# Substitutions in a nanobody against a VRR-NUC domain protein

The nanobody covers a patch of helices and loops on the VRR-NUC domain-containing protein of Treponema primitia. The patch includes an acidic helix end bearing a methionine, a glutamate on another helix, and a long loop near the C terminus.

Target sequence: MSNTPESKVLRACLKFLEDMGFYAWRNGVGAIQIRPGQFYRFGKPGSSDILGVLPGGKVLAVECKADKGRLSDIQKEFLKAVESLGGVVVVARSTKDIEKILCERGYLKTGILNFGE

Starting nanobody: DVQLQASGGGSVQAGGSLRLSCVASQNIDDFYAMGWYRQVPGSQRERVALINAVNIIYAGSVEGRFTISRDNAKNSIYLQMNNLKPEDSAVYYCRALTRRIYWGQGTQVTVSS

Structure prediction before any mutation:
Amino acid sequence: MSNTPESKVLRACLKFLEDMGFYAWRNGVGAIQIRPGQFYRFGKPGSSDILGVLPGGKVLAVECKADKGRLSDIQKEFLKAVESLGGVVVVARSTKDIEKILCERGYLKTGILNFGE
Amino acid sequence: DVQLQASGGGSVQAGGSLRLSCVASQNIDDFYAMGWYRQVPGSQRERVALINAVNIIYAGSVEGRFTISRDNAKNSIYLQMNNLKPEDSAVYYCRALTRRIYWGQGTQVTVSS
């Protein structure tokens, strides 16, 4: 994984989500050269850097950006599609952005649930 | 500053049970999450169980045998470990999360054949 400012945000956000007990993973989009002149493309263009599933089956989509980073049109379209279908979306420049939206939506709060007691 | 004290480790035969306790210096309702982690020498700490506001999560290797629970009145969480196996032998750590990560001291669990 590179050491760009954006990749640092991605690693911090993913660690934050995993530490707090959310089911989330890095979503890969790109191309790999299979042989000279032949590429294998993978992932959905514009899909967010981190995807996850929240309780109730709702999609979590986190687009990670460095401080000056802008959303492309296809990134905006992906986030709008997820949100319109009931998912939770966030453009994260730090873990505080994820914390804020998860708190607002009731997924992250103080108090510990007693499942299995 | 949050202090966590883990206890209840010990030695047992395979098939036995142990109950770990972790007492926090403040109300456990103040945390986003709490959990149990374990570490064998030469490995990274691995999550065993976690409780947060919306879910309880277990490592696949302990599901059905271990149960995390809490008692807010005692500012404590517990790990009931049943049907213990030699591979459960490790140092167990309590962890609590706000925006910061807090670790307790480890408690040794040793399971003999």

Residues are numbered sequentially along each chain, without an antibody numbering scheme. At the start, all three complementarity-determining regions (CDRs) meet target Met20. CDR1 and CDR2 also reach the target's long loop, between Tyr107 and Phe115, while CDR3 forms salt bridges with target Asp19 and Glu99.

All structures and binding outcomes here are computer predictions, not measurements. Each variant is made from, and compared with, the best design so far, called the baseline.

## 1. L97A

There is reason to expect that L97A strengthens binding. In CDR3, Leu97 rests against target Asp19 and Met20. Alanine keeps only the Met20 contact, while binder Ile101 reaches Asp19 and binder Phe31 gains a backbone hydrogen bond with target Gly111. The smaller side chain may let neighbouring residues settle closer. This variant becomes the baseline.

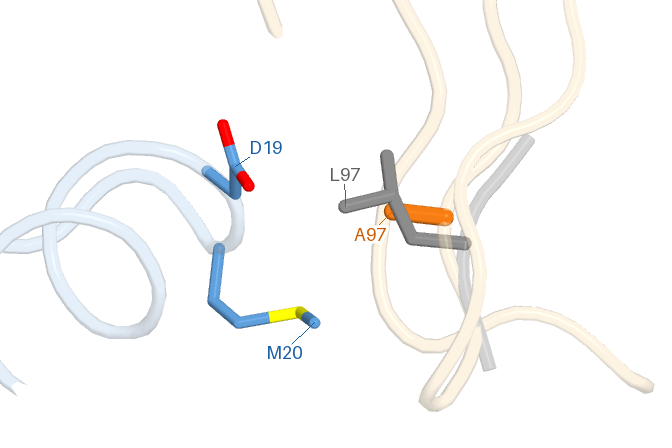
L97A beside target Asp19 and Met20, with the old side chain gray, the new one orange and target residues blue. Each close-up shows one of several predicted models, with close polar atoms joined by dashes; a bond that most other predictions lack is treated as absent in the text.

## 2. Y32T

In predicted binding, the Y32T variant is severely impaired. Tyr32 in CDR1 touches target Met20, Glu99, Leu108, Lys109 and Thr110, and hydrogen-bonds to Glu99. Threonine yields no reliable bound structure; although it retains a hydroxyl, it is probably too short to span this site.

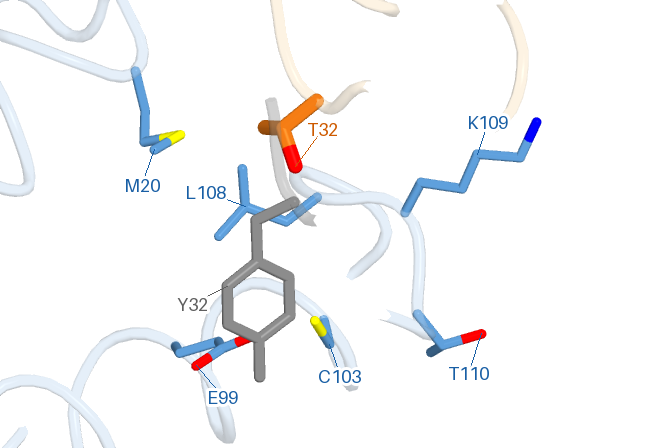
Y32T with target Met20, Glu99 and Leu108.

## 3. Y32H/N52V/T98S

With Y32H/N52V/T98S, predicted binding goes down. His32 preserves the hydrogen bond to target Glu99, but Val52 in CDR2 loses those Asn52 makes to the target backbone at Met20 and Leu113. In CDR3, Ser98 only grazes Met20, as threonine does. The binder shifts and loses its backbone bonds to target Gly111, though no single substitution can be blamed.

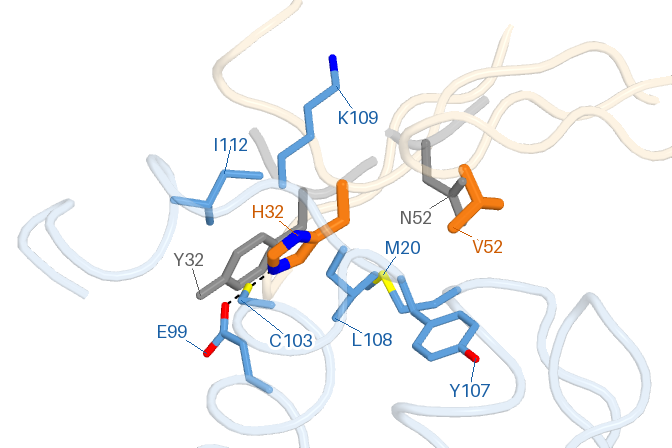
Y32H and N52V with target Met20, Glu99, Tyr107 and Leu108.

## 4. F31H/I51L/V54L

F31H/I51L/V54L is expected to make binding much weaker. In the baseline, Phe31 bonds through its backbone to target Gly111. In CDR2, Ile51 lies against target Ile112 and Leu113, and Val54 against target Pro55 and Tyr107. The variant cannot be placed with confidence. Both leucines preserve hydrophobicity, so altered shape or the more polar histidine could be responsible.

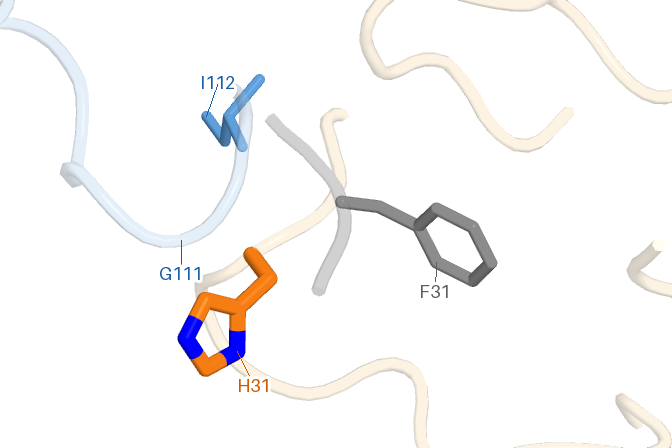
F31H with target Gly111 and Ile112.

## 5. A33V

Modelled binding of the A33V variant is greatly impaired. Both alanine and valine at this CDR1 position touch target Met20. Binder Leu50 loses contact with Met20, and binder Ile101 with target Asp19, while new contacts form at target Gly21 and Phe22. These exchanges hardly explain so large a loss, but there may be little room for a branched side chain.

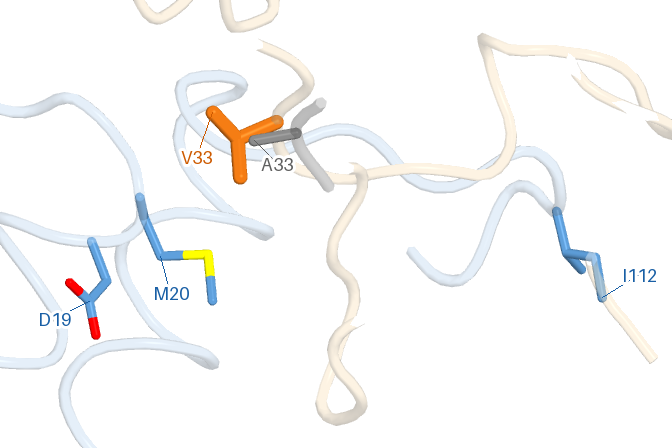
A33V with target Asp19, Met20 and Ile112.

## 6. N52Y

If N52Y is made, predicted binding drops sharply. Asn52 links two target segments, hydrogen-bonding to the backbones of Met20 and Leu113. No dependable complex emerges with tyrosine, suggesting that a compact amide fits here and a bulky ring does not.

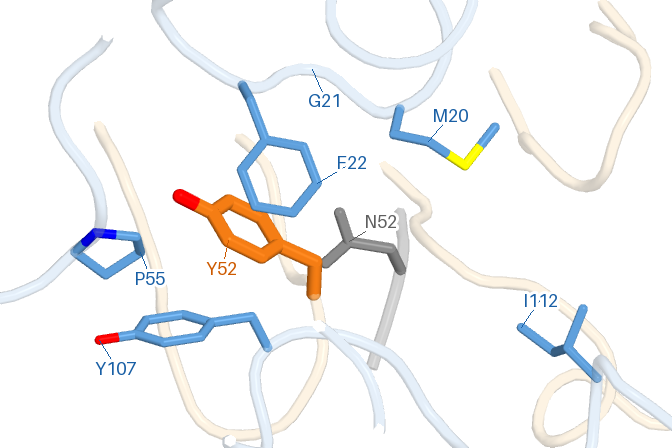
N52Y with target Met20, Gly21 and Phe22.

## 7. D29E/Y32K/V54I

There is reason to expect far weaker binding from D29E/Y32K/V54I. The substitutions alter Asp29 in CDR1, whose backbone bonds to target Gly111, Tyr32 beside target Glu99, and Val54 against target Pro55 and Tyr107. Lysine could in principle pair with Glu99, but the variant's placement is uncertain and the cause unresolved.

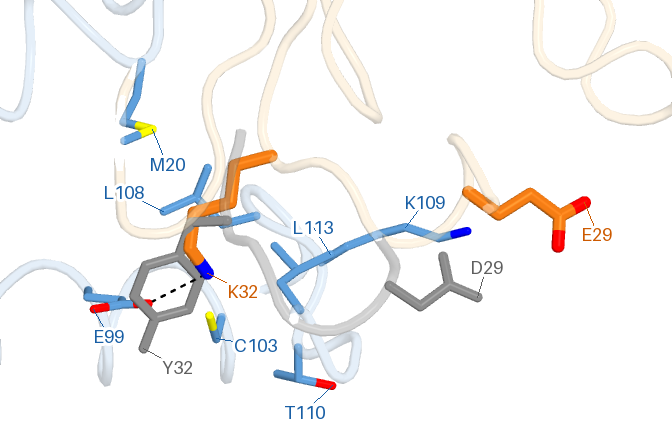
Y32K and D29E with target Met20, Glu99 and Lys109.

## 8. M34V

In computed binding, the M34V variant is essentially unchanged. Met34 in CDR1 only brushes target Ile112, and valine makes fuller contact without evident benefit. Either hydrophobic side chain seems acceptable, and the baseline keeps methionine.

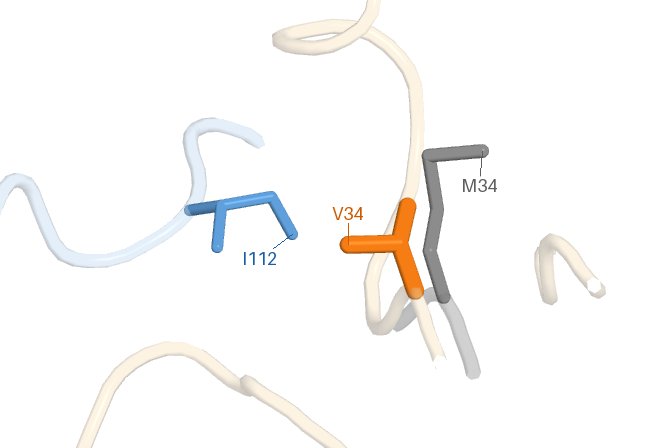
M34V with target Ile112.

## 9. Y32M

With Y32M, modelled binding decreases. Methionine keeps contact with target Met20, Glu99 and Leu108 and adds Phe16, but loses tyrosine's hydrogen bond to Glu99. The binder moves, giving up its backbone bonds to target Gly111. Hydrophobic reach alone seems an incomplete replacement, and the baseline still carries only L97A.

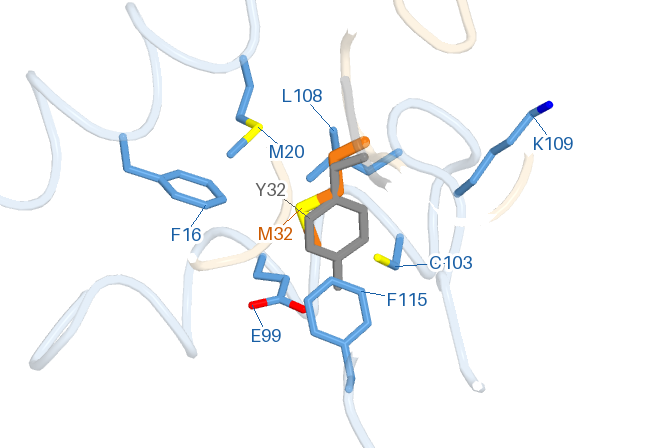
Y32M with target Phe16, Met20, Glu99 and Leu108.

## 10. D29N/Y32R/R95K

D29N/Y32R/R95K is expected to make binding stronger. Arg32 lies along target Met20 and Leu108 and replaces tyrosine's hydrogen bond to target Glu99 with a salt bridge. Asn29 keeps the backbone bond to target Gly111, and Lys95 in CDR3 keeps the salt bridge to target Asp19. Binder Arg47, Asn52 and Asn55 gain hydrogen bonds to the target backbone at Gly21 or Phe22. The new charge pair plausibly helps, although its effect is not isolated. All three substitutions enter the baseline.

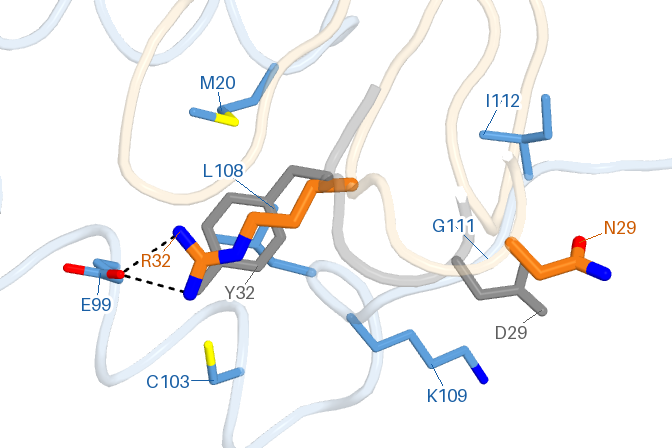
Y32R and D29N with target Met20, Glu99, Leu108 and Gly111.

## 11. R32Y/L50F/V54A

Predicted binding of the R32Y/L50F/V54A variant is heavily impaired. Restoring Tyr32 trades the salt bridge with target Glu99 for a hydrogen bond and broader packing. Phe50 in CDR2 touches target Met20 as well as Gly21, whereas Ala54 loses valine's contacts with target Pro55 and Tyr107. Framework Arg47 also loses its bonds to the target backbone. The added packing apparently cannot offset these losses.

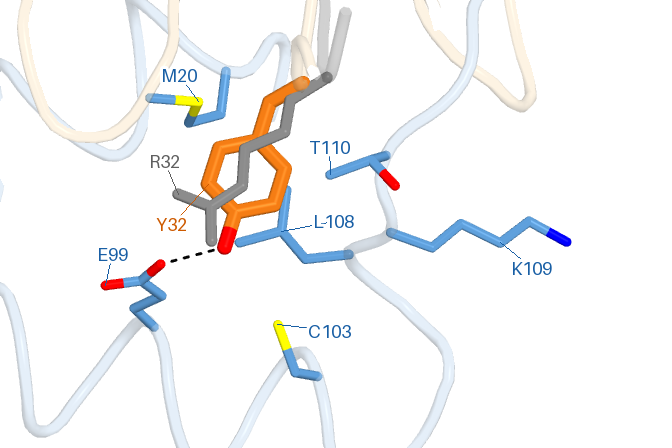
R32Y with target Met20, Glu99, Cys103 and Leu108.

## 12. D30F/L50W/N55V

If D30F/L50W/N55V is introduced, computed binding falls steeply. In the baseline, Asp30 skims target Thr110, Leu50 sits against target Gly21, and Asn55 bonds to that glycine's backbone while touching target Pro55. The variant has no well-defined binding mode. Tryptophan may crowd the glycine, and valine's side chain cannot hydrogen-bond, but these effects are not separated.

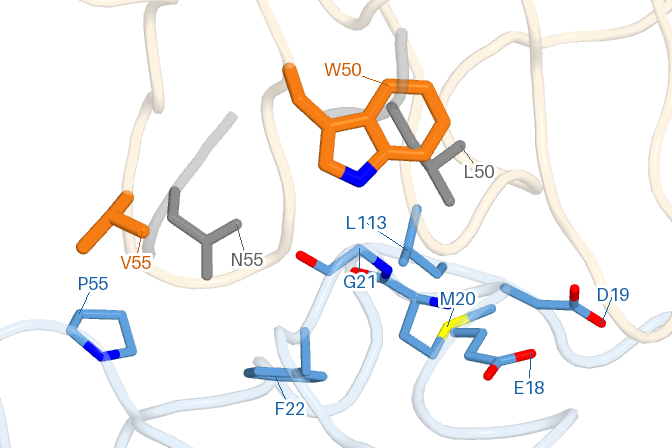
L50W and N55V with target Met20, Gly21 and Pro55.

## 13. A33P/K95M/T98S

Much weaker binding is expected from A33P/K95M/T98S. Ala33 contacts target Met20, Lys95 pairs with target Asp19, and Thr98 scarcely reaches Met20. With no trustworthy structure for the variant, plausible causes include proline distorting CDR1 and methionine removing the charge that suits Asp19.

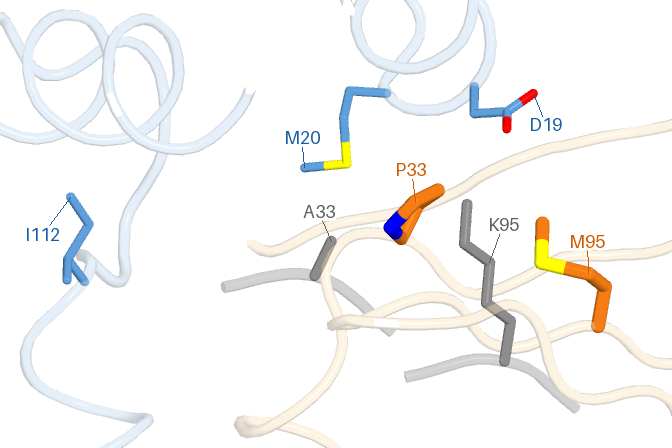
A33P and K95M with target Asp19, Met20 and Ile112.

## 14. A33L/M34G/N55V

In modelled binding, the A33L/M34G/N55V variant is severely impaired. The original residues meet target Met20, Ile112 and Gly21, respectively, and no reliable arrangement is found after their replacement. Leucine may crowd Met20, in keeping with A33V, but losing the Met34 side chain or the Asn55 amide could also contribute.

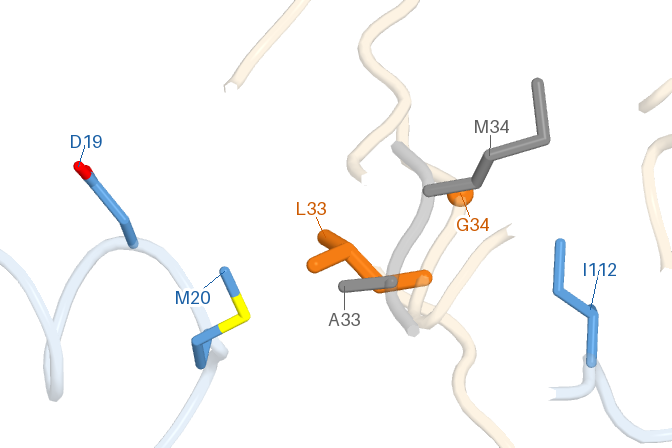
A33L and M34G with target Asp19, Met20 and Ile112.

## 15. R32D

With R32D, predicted binding goes down sharply. Arg32 offers a long side chain to target Met20 and Leu108 and a positive charge to target Glu99. Aspartate offers neither and probably repels the glutamate. The binder no longer has a clear position on the target.

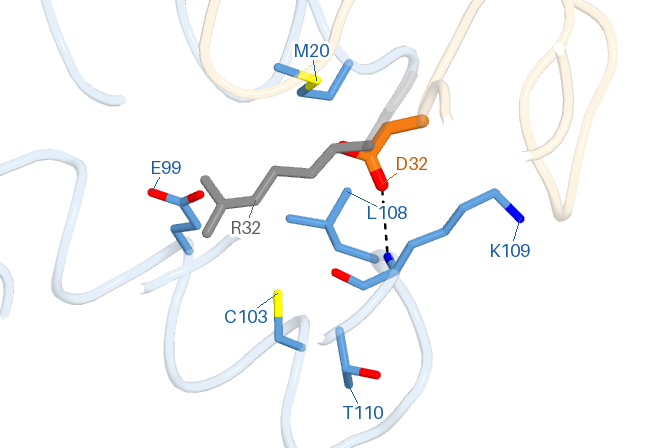
R32D with target Met20, Glu99 and Leu108.

## 16. A53L

There is reason to expect that A53L weakens binding. Ala53 in CDR2 touches target Lys109 and shares a backbone hydrogen bond with target Gly111. Leucine meets target Leu108 instead, and the shifted binder also loses the bonds from Asn29 and Phe31 to Gly111. The extra bulk probably disturbs the fit against this loop.

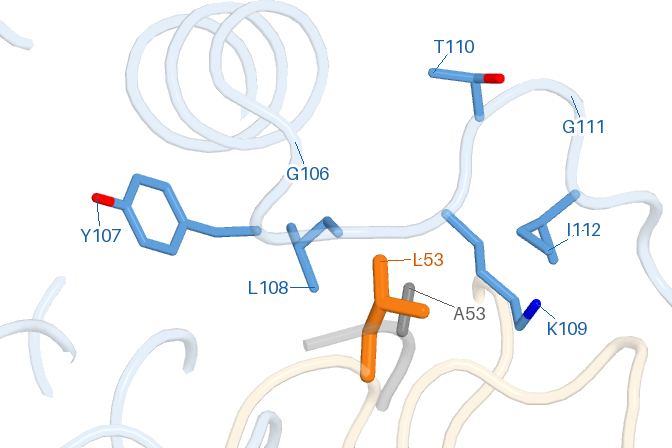
A53L with target Leu108, Lys109 and Gly111.

## 17. F31W

Computed binding of the F31W variant is greatly impaired. Phe31 bonds through its backbone to target Gly111, whereas Trp31 makes only glancing contact with target Lys109. The binder repositions, separating its Asn29 from Gly111 and its Ile51 from target Ile112. The larger ring may change how CDR1 presents its backbone.

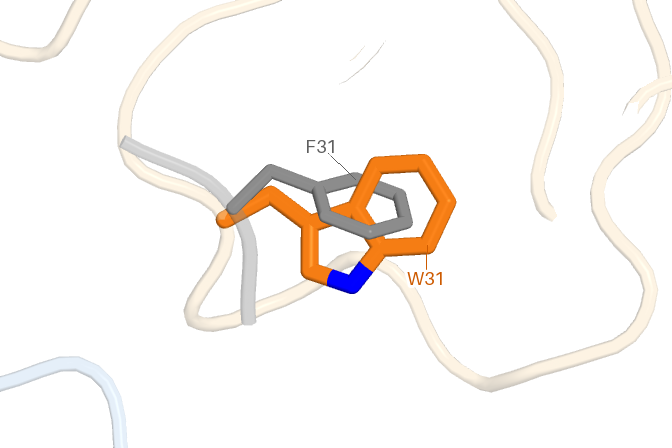
F31W, with the old binder superimposed on the new pose and no target residues drawn.

## 18. V54N

If V54N is made, predicted binding falls substantially. Val54 fits against target Pro55 and Tyr107, but asparagine retains only Pro55. The binder shifts, and CDR1 loses its backbone bonds to target Gly111. A polar amide appears poorly suited to this largely nonpolar patch, and the baseline keeps valine.

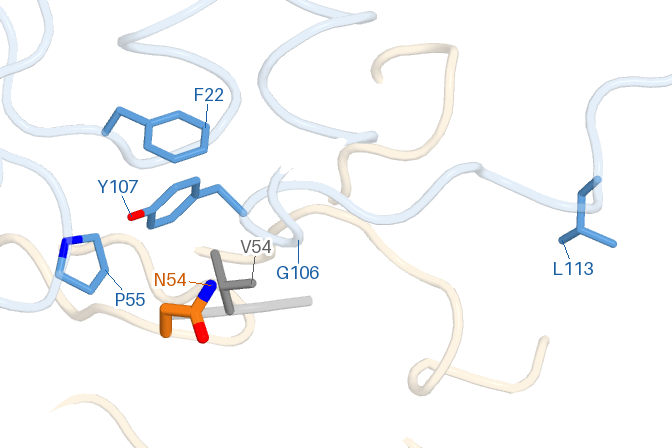
V54N with target Phe22, Pro55 and Tyr107.

## What the target asks of a binder

The best design carries D29N/Y32R/R95K/L97A and is predicted to bind far better than the starting nanobody, with a confidently modelled interface.

Final sequence: DVQLQASGGGSVQAGGSLRLSCVASQNINDFRAMGWYRQVPGSQRERVALINAVNIIYAGSVEGRFTISRDNAKNSIYLQMNNLKPEDSAVYYCKAATRRIYWGQGTQVTVSS

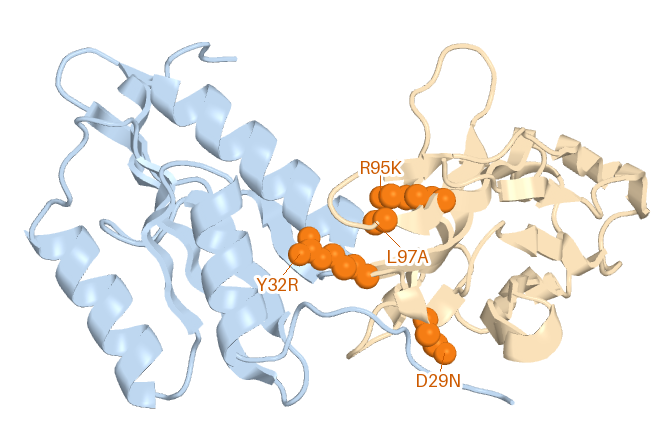
The final complex, with the target pale blue, the binder pale orange and side chains that differ from the start as orange spheres.

The predictions favor positive charges facing the target's acidic residues: binder Arg32 and Arg99 at target Glu99, and binder Lys95 at target Asp19. Binder position 32 does best with a large side chain that both covers target Met20 and Leu108 and makes a polar bond to Glu99, as arginine and tyrosine do. Nearby, alanine is favored at binder positions 33 and 97, against Met20.

The target's backbone carries much of the remaining interface. Binder Asn29, Phe31 and Ala53 pair with target Gly111 through their own backbones, while binder Arg47, Asn52 and Asn55 hydrogen-bond to the target between Glu18 and Phe22. Modest hydrophobic side chains complete the fit, with binder Val54 against target Pro55 and Tyr107, and binder Ile51 and Met34 against target Ile112. Valine is also tolerated at position 34.

In the binder, the predictions disfavor added bulk at positions 31, 33, 52 and 53, a short or acidic residue at 32, and a polar amide at 54. Even where a residue meets the target mainly through its backbone, they favor a side chain that leaves that backbone in place.